# Designing a minibinder against a DUF1398 family protein

The target, a DUF1398 family protein from a Deltaproteobacteria bacterium: MSPEVYAAIHDCAVESSLGKLHFGEVLRRLSAAGVESYHADYRDGHTRYYLPNGDTTAVLLGHEHPPIAEALDADALQEAIRGSQRGDVRYPEFIVRSCAAGCVGYVVWIAGRHVTYFGRRGEQHVERFPASL

The starting design, a 92-residue minibinder: SEEERERLKKRAYELDQKISAKLLKLSNALKAGDGSMSKEEIKELLKEVKKNMKELEEVLDKMPPEEAEKFRVVFEFYKKKYKKLKEKFKKQ

Backbone model:
């Protein structure tokens, strides 16, 4: 992992966790750094970033998530996702709402232009990027 | 100097990456059913993480506060994770 790419990933993750970025800005910065996908695992507290050349790195930011609901509430999750995509919901709020909706993590497929969200029982919810992103 | 600021910043990212990677390795090694590392190897890795954390803190103390802030945010998570992993190791 080049130092410049790691710094871009690290800074993006920190600023997002502080509520300074909306989702579109996160996507733009990570895409510019060459990230093709990233996987956030709420319970493990790491987000892993993947580049096309096989390089990966992990950032430790998410181990203090709020309690995660037992069952996936797809409607509540979709509302939080769409708020995030519009730029109305920043990441700290998104974490609270997605945990309350039973989400344990997600994979953002930057090249695939969608996100897959997971529940405790392997429930999946797929949401595409809006065309404006 | 500008050159010293850039050198410190580069070093902070290097140490941050080392600490994050080692904490993840420890976390995986201490999960039930993993057995990838001996107790001696885990103990040595814990010592390496603590050393890297001390080095990072020293670097951050020399940086302008506004530049160090993003590293200090993550450093607090590293301290909590390290403490939990050390306690988990002692119970095994």
């Amino acid at each position: 992992m080049s130092p410049e790419v790691y710094a871009a990933i690290h800074d993006c993750a920190v600023e997002s966790s502080l509520g300074k970025l909306h989702f579109g800005e996160v996507l733009r910065r990570l895409s510019a750094a060459g990230v093709e996908s990233y996987h956030a695992d709420y319970r493990d507290g790491h987000t892993r970033y993947y580049l096309p050349n096989g390089d990966t790195t992990a950032v430790l930011l998410g181990h203090e998530h709020p309690p995660i609901a037992e069952a996936l509430d797809a409607d509540a999750l979709q509302e939080a996702i769409r708020g995030s995509q519009r730029g109305d919901v920043r990441y700290p709020e998104f974490i609270v709402r997605s945990c309350a909706a039973g989400c344990v993590g997600y994979v953002v497929w930057i090249a695939g232009r969608h996100v897959t969200y997971f529940g405790r029982r392997g429930e999946q919810h797929v949401e595409r990027f809006p065309a404006s992103l | 100097s500008e050159e010293e600021r850039e050198r410190l910043k580069k070093r902070a990212y290097e140490l941050d990456q080392k600490i994050s990677a080692k904490l993840l390795k420890l976390s995986n090694a201490l999960k039930a059913g993993d057995g990838s590392m001996s107790k001696e190897e885990i103990k040595e890795l814990l010592k390496e993480v603590k050393k890297n954390m001390k080095e990072l803190e020293e670097v951050l103390d020399k940086m302008p506060p506004e530049e160090a802030e993003k590293f200090r945010v993550v450093f607090e998570f590293y301290k909590k994770k390290y403490k939990k992993l050390k306690e988990k190791f002692k119970k095994q």

The site spans a target helix bearing Tyr6, His10, Asp11 and Val14, neighbouring strands bearing His46, Arg48 and Thr56 to Leu60, and nearby loops. The binder meets it mainly through its helices 1 and 3. Every structure and binding outcome here is a computational prediction, and none comes from an assay.

Each design mutates the parent sequence, meaning the best binder so far. Target residues are identified as such; all others belong to the binder.

## The two binder helices

Would the binder bind better or worse after D16W, L24N and K31P?

Result: Far worse, by prediction, and the starting design remains the parent. No reliable complex emerges. In the parent, Asp16 hydrogen-bonds to target Tyr6 and His10, Leu24 rests against target His46, and loop residue Lys31 forms a salt bridge with target Asp44. A bulky ring, a polar amide and an uncharged proline could each disrupt these roles.

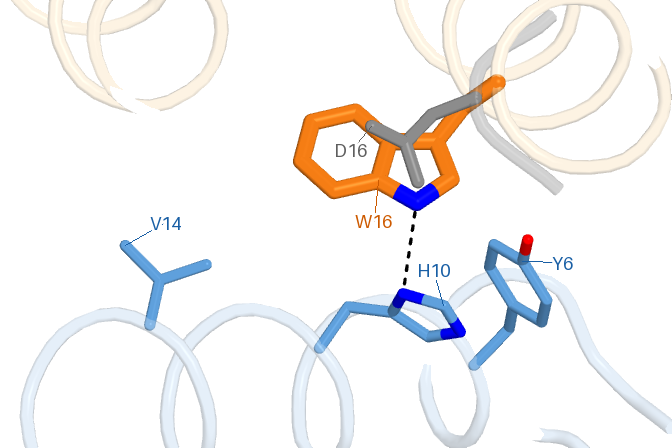
D16W beside target Tyr6, His10 and Val14, with the old side chain gray, the new one orange and target residues blue. In every panel, a dashed line is a polar contact in that particular model; the text goes by what most predictions agree on, which may be fewer bonds.

True or false: with F71L, the binder no longer binds as well as the parent sequence.

Result: False; it is predicted to bind better and becomes the parent. Leu71 in helix 3 lies against target His10, as phenylalanine did. Helix 1 gains contacts with target Met1, Pro3 and Tyr6, although Asp16 loses its hydrogen bond to target His10 and Lys70 its salt bridge to target Asp11. The smaller hydrophobic side chain may let the helices settle more comfortably.

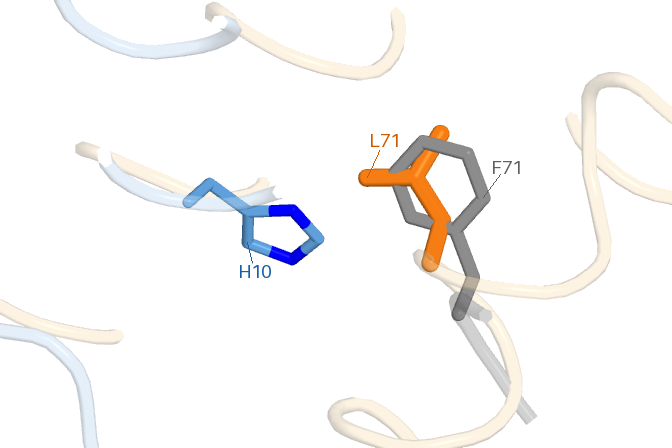
F71L beside target His10.

Is complex formation favoured or disfavoured by A21E and Y78V?

Result: Favoured, in the prediction, and both mutations carry forward. Ala21 had no lasting contact, whereas Glu21 forms a salt bridge with target Arg48 and a hydrogen bond to the target's Ala58 backbone. Val78 only grazes target Leu60, which tyrosine leaned on. Gln17 shifts its hydrogen bond from target Met1 to Thr57, and Ser20 releases target Ala58. The new charge pair is a plausible benefit, though neither mutation is tested alone.

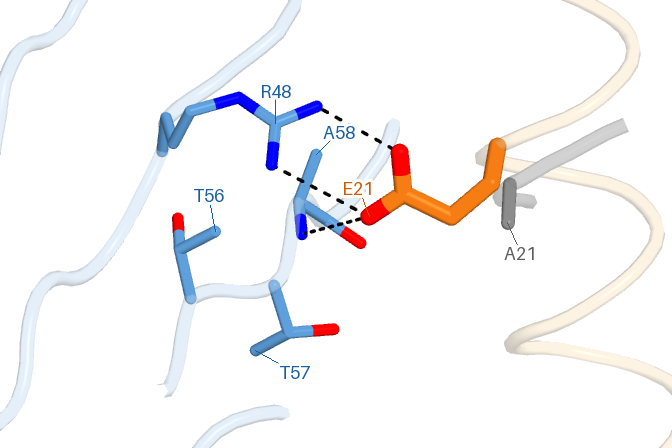
A21E with target Arg48, Thr56, Thr57 and Ala58.

## Around target Tyr6 and the strands

Would the binder bind better or worse after D16S, Q17R and S20Q?

Result: Neither; predicted binding is similar, and the parent stays. Ser16 gives up aspartate's hydrogen bond to target Tyr6. Arg17 preserves glutamine's contacts with target Tyr6 and Thr57 and also reaches target Met1 and the Thr56 backbone. Gln20 touches target Leu60, as serine did, and adds hydrogen bonds to its backbone and to target Tyr6. Gains and losses may cancel.

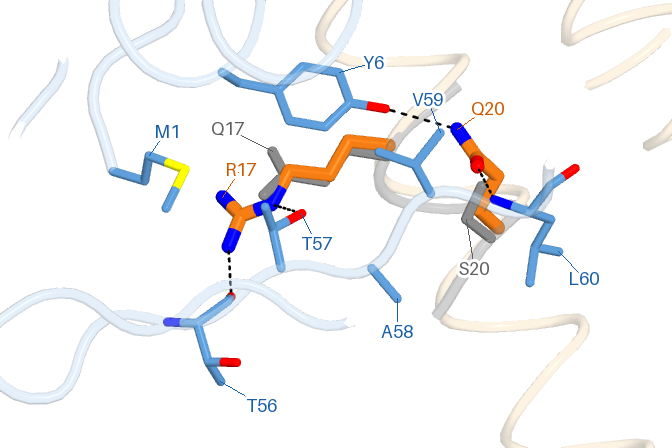
Q17R and S20Q with target Met1, Tyr6 and Thr56 to Leu60.

True or false: with D16L and V78T, the binder no longer binds as well as the parent sequence.

Result: False; it is expected to bind about as well, and the parent is retained. Leu16 trades aspartate's hold on target Tyr6 for packing against target His10, while Thr78 sits closer to target Leu60 than valine did. Asp16's hydrogen bond appears dispensable here.

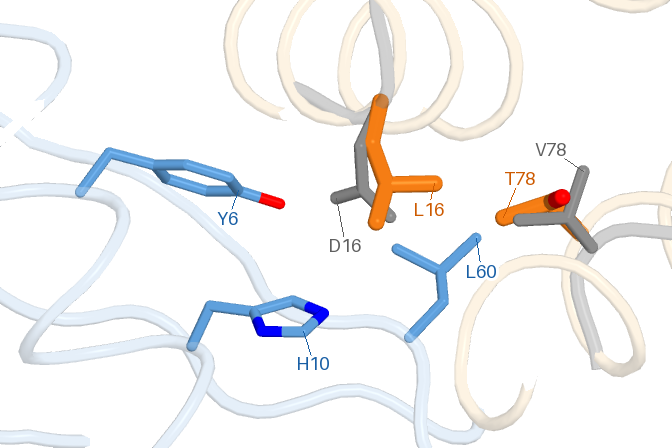
D16L and V78T with target Tyr6, His10 and Leu60.

Is complex formation favoured or disfavoured by D16F and K81L?

Result: Strongly disfavoured, in the prediction, so both are dropped. The binder finds no convincing position. Leucine cannot reproduce Lys81's salt bridge with target Asp44, and phenylalanine may be too bulky for Asp16's place beside target Tyr6. Crowding would fit the earlier tryptophan result, but neither aromatic is tested alone.

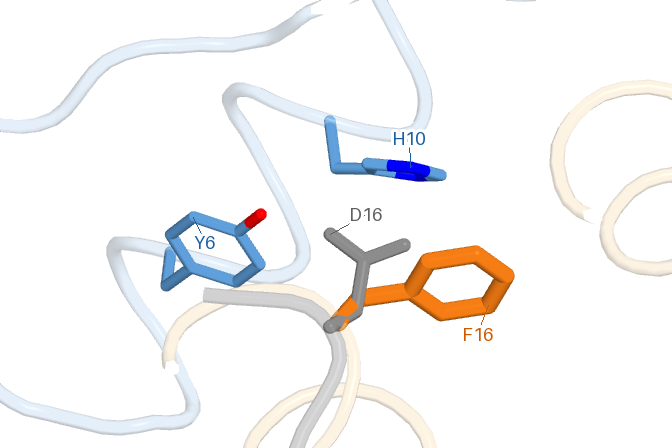
D16F beside target Tyr6 and His10.

Would the binder bind better or worse after D16Q and L24D?

Result: Worse, by prediction; the parent stays. Gln16 remains against target Tyr6 but hydrogen-bonds to target His10 instead. Asp24 abandons leucine's packing on target His46 and Leu60 and pairs with target Arg48. Glu21 loses that partner, and Gln17 loses target Thr57. The new salt bridge seems merely to replace an existing one, at the cost of packing.

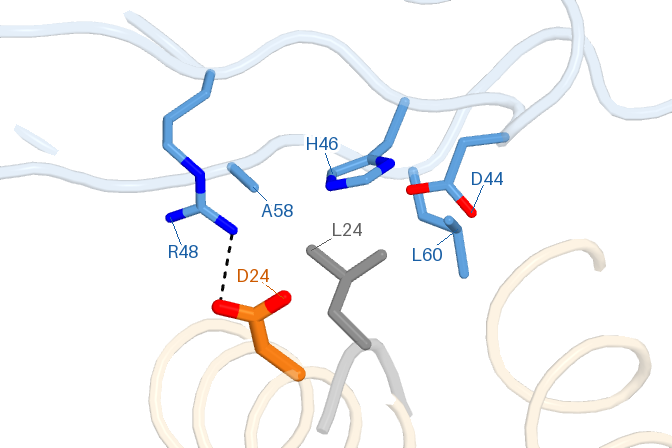
L24D with target Asp44, His46, Arg48, Ala58 and Leu60.

True or false: with S20K and L71A, the binder no longer binds as well as the parent sequence.

Result: True; predicted binding is far weaker, and neither is kept. No dependable binding arrangement is found. Alanine may be too short to replace Leu71 against target His10, and lysine may bury a charge where Ser20 meets target Leu60.

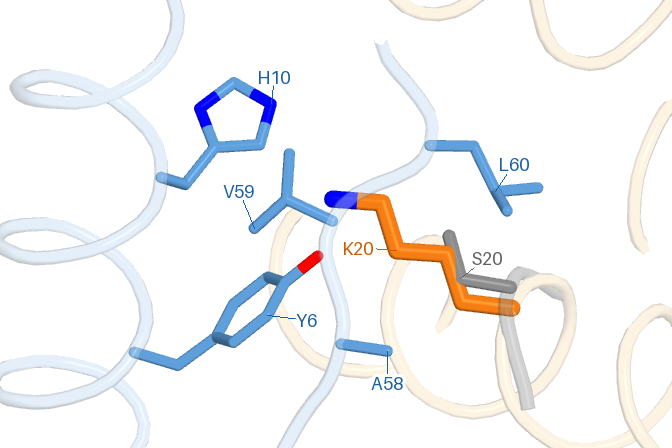
S20K laid onto the parent's pose, with target Tyr6, His10, Ala58, Val59 and Leu60.

Is complex formation favoured or disfavoured by Q17V and V78A?

Result: Strongly disfavoured, as modelled, leaving the parent in place. Val17 still touches target Tyr6 but cannot make glutamine's hydrogen bond to target Thr57. Ala78, like valine, only brushes target Leu60. Glu14 also comes away from target Pro3, and Leu24 from target Leu60, suggesting a less well seated helix 1.

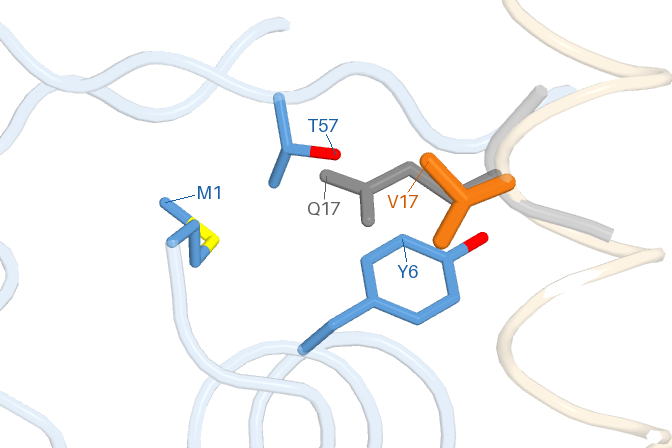
Q17V with target Met1, Tyr6 and Thr57.

Would the binder bind better or worse after D16L and Q17I?

Result: Far worse, by prediction, and both are discarded. No credible complex forms. These hydrophobic side chains cannot make the parent's hydrogen bonds to target Tyr6 and Thr57. Because Leu16 was tolerated earlier, suspicion falls on Ile17 or the combination.

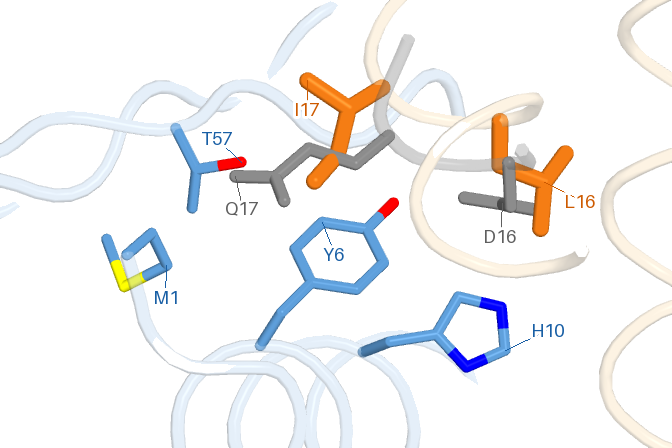
Q17I and D16L with target Met1, Tyr6, His10 and Thr57.

True or false: with Q17L and E21L, the binder no longer binds as well as the parent sequence.

Result: True; it is expected to bind much less well, so the parent stands. Leu17 keeps contact with target Tyr6 but loses the bond to target Thr57. Leu21 merely skims target Ala58, without glutamate's backbone hydrogen bond or salt bridge to target Arg48. Hydrophobic side chains probably leave these polar partners unsatisfied.

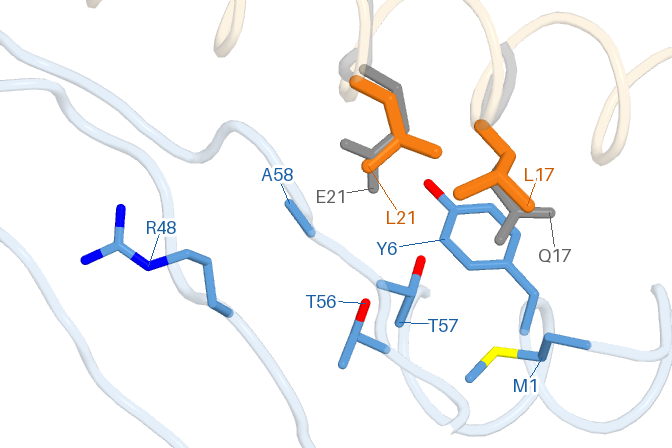
Q17L and E21L with target Met1, Tyr6, Arg48, Thr56, Thr57 and Ala58.

Is complex formation favoured or disfavoured by Q17E?

Result: Neither; predicted formation is about the same, and Gln17 stays. Glutamate has nearly glutamine's shape and maintains both the packing on target Tyr6 and the hydrogen bond to target Thr57. With arginine also tolerated, reach and hydrogen bonding seem more important here than charge.

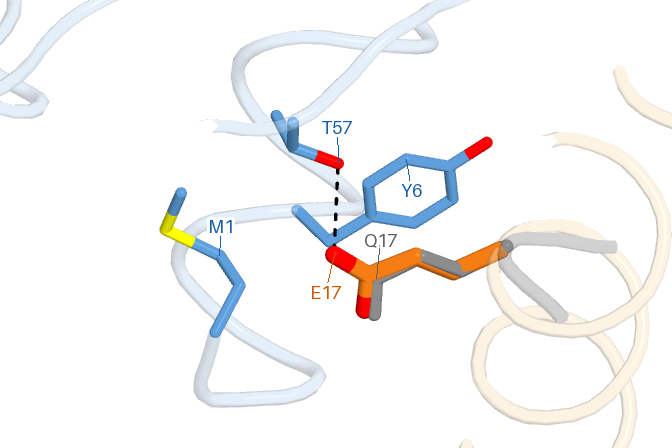
Q17E with target Met1, Tyr6 and Thr57.

Would the binder bind better or worse after E21A and G35S?

Result: Worse, by prediction, so neither is adopted. Ala21 cannot hold target Arg48 or Ala58, and Leu23 and Leu24 slip off target Leu60. Loop position 35 has no steady target contact as glycine or serine. Losing Glu21 is the likelier cause, although an effect on the loop's shape remains possible.

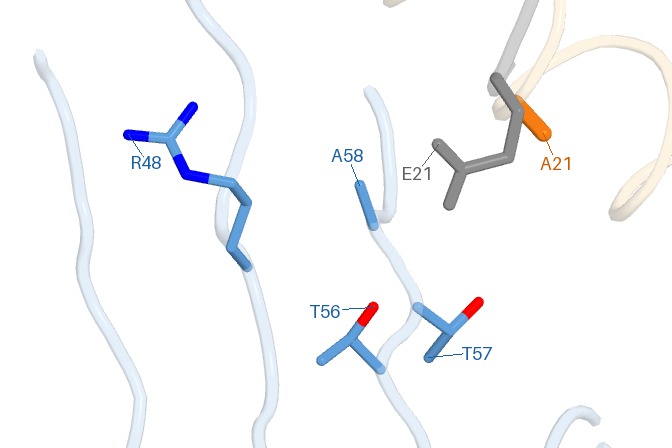
E21A with target Arg48, Thr56, Thr57 and Ala58.

## Around binder helix 3

True or false: with Q17W, K70E and F77Y, the binder no longer binds as well as the parent sequence.

Result: True; predicted binding falls sharply, and the parent is kept. The complex has no trustworthy arrangement. Lys70 lay against target Asp11, Val14 and Glu15, forming a salt bridge with the last, so glutamate could be repelled. Trp17 may crowd glutamine's place by target Tyr6 and Thr57, and Tyr77 adds a hydroxyl where phenylalanine met target Leu61 and His63. Their effects cannot be separated.

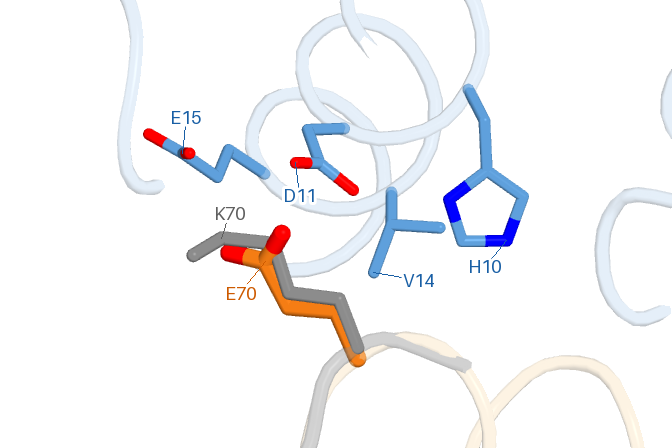
K70E with target His10, Asp11, Val14 and Glu15.

Is complex formation favoured or disfavoured by K84H?

Result: Neither; the prediction hardly changes, and Lys84 stays. Lysine only brushes target His63, and histidine makes no lasting contact, so there appears to be little to lose.

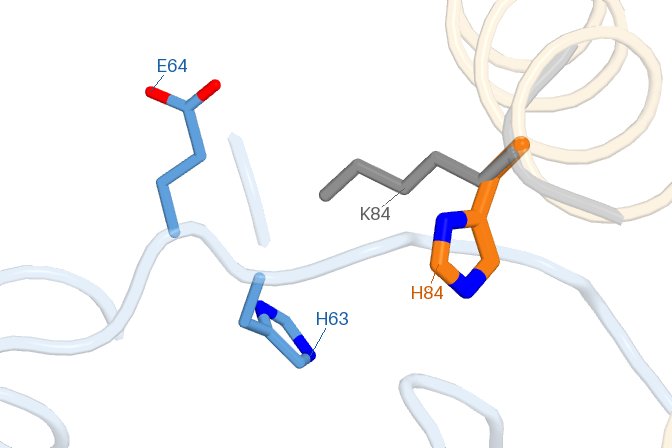
K84H near target His63 and Glu64.

Would the binder bind better or worse after L24F and V74E?

Result: Neither; it should be similar by prediction, so the parent remains. Phe24 keeps leucine's contact with target His46 and exchanges target Leu60 for Arg48 and Ala58. Glu74 replaces valine's packing on target His10 and Leu61 with hydrogen bonds to target His10 and the Leu60 backbone. Position 74 apparently accepts a polar group that finds partners.

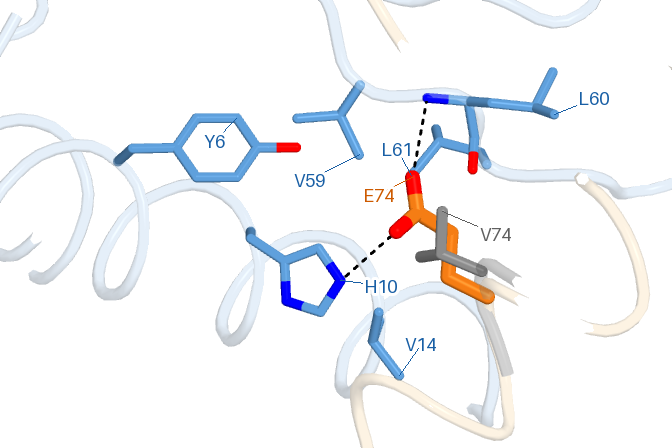
V74E with target Tyr6, His10, Val14, Val59, Leu60 and Leu61.

True or false: with S20Q, V74S and F77W, the binder no longer binds as well as the parent sequence.

Result: False; it is predicted to bind better, and all three carry forward. Gln20 adds a backbone hydrogen bond to serine's contact with target Leu60. Ser74 leaves target Leu61 but stays against target His10 and now hydrogen-bonds to it. Trp77 exchanges target Leu61 and His63 for Val14, Ser17 and Gly62. Lys84 gains a salt bridge with target Glu64, while Leu23 and Leu24 release target Leu60. The small serine may make room for the larger ring, but no mutation can take sole credit.

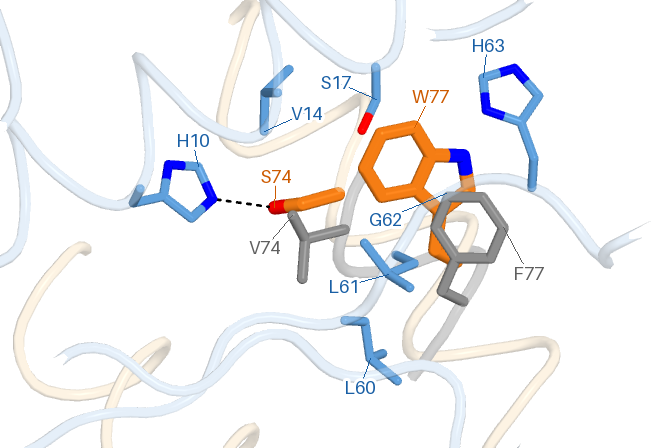
F77W and V74S with target His10, Val14, Ser17 and Leu60 to His63.

## What this target wants from a binder

The best design overall combines S20Q, A21E, F71L, V74S, F77W and Y78V. It is predicted to bind far better than the start, with a confidently modelled interface.

Its sequence: SEEERERLKKRAYELDQKIQEKLLKLSNALKAGDGSMSKEEIKELLKEVKKNMKELEEVLDKMPPEEAEKLRVSFEWVKKKYKKLKEKFKKQ

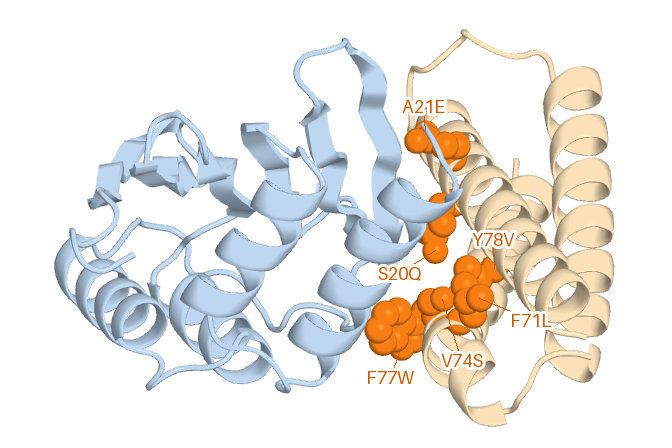
The final complex, with the target pale blue, the binder pale orange and side chains that differ from the start as orange spheres.

On helix 1, the predictions favour a long polar side chain at 17 to reach target Thr57, glutamate at 21 for target Arg48 and Ala58, and a hydrophobic residue at 24 against target His46. Gln20 suits the exposed backbone of target Leu60. Tyr13, never varied, lies along the target helix and hydrogen-bonds to target Asp11.

On helix 3, they favour leucine at 71 against target His10, the only improvement traced to a single mutation, and Ser74 with Trp77 as part of a combination. Lysines at 31, 70, 80 and 84 complement the target's acidic rim, though Lys84 appears replaceable.

The predictions argue against aromatics at 16, hydrophobic residues at 17, losing Glu21, small polar residues at 24, lysine at 20, alanine at 71 and an acid at 70. Each warning comes from designs with several mutations, so the recurring patterns at 17 and 21 deserve the most weight.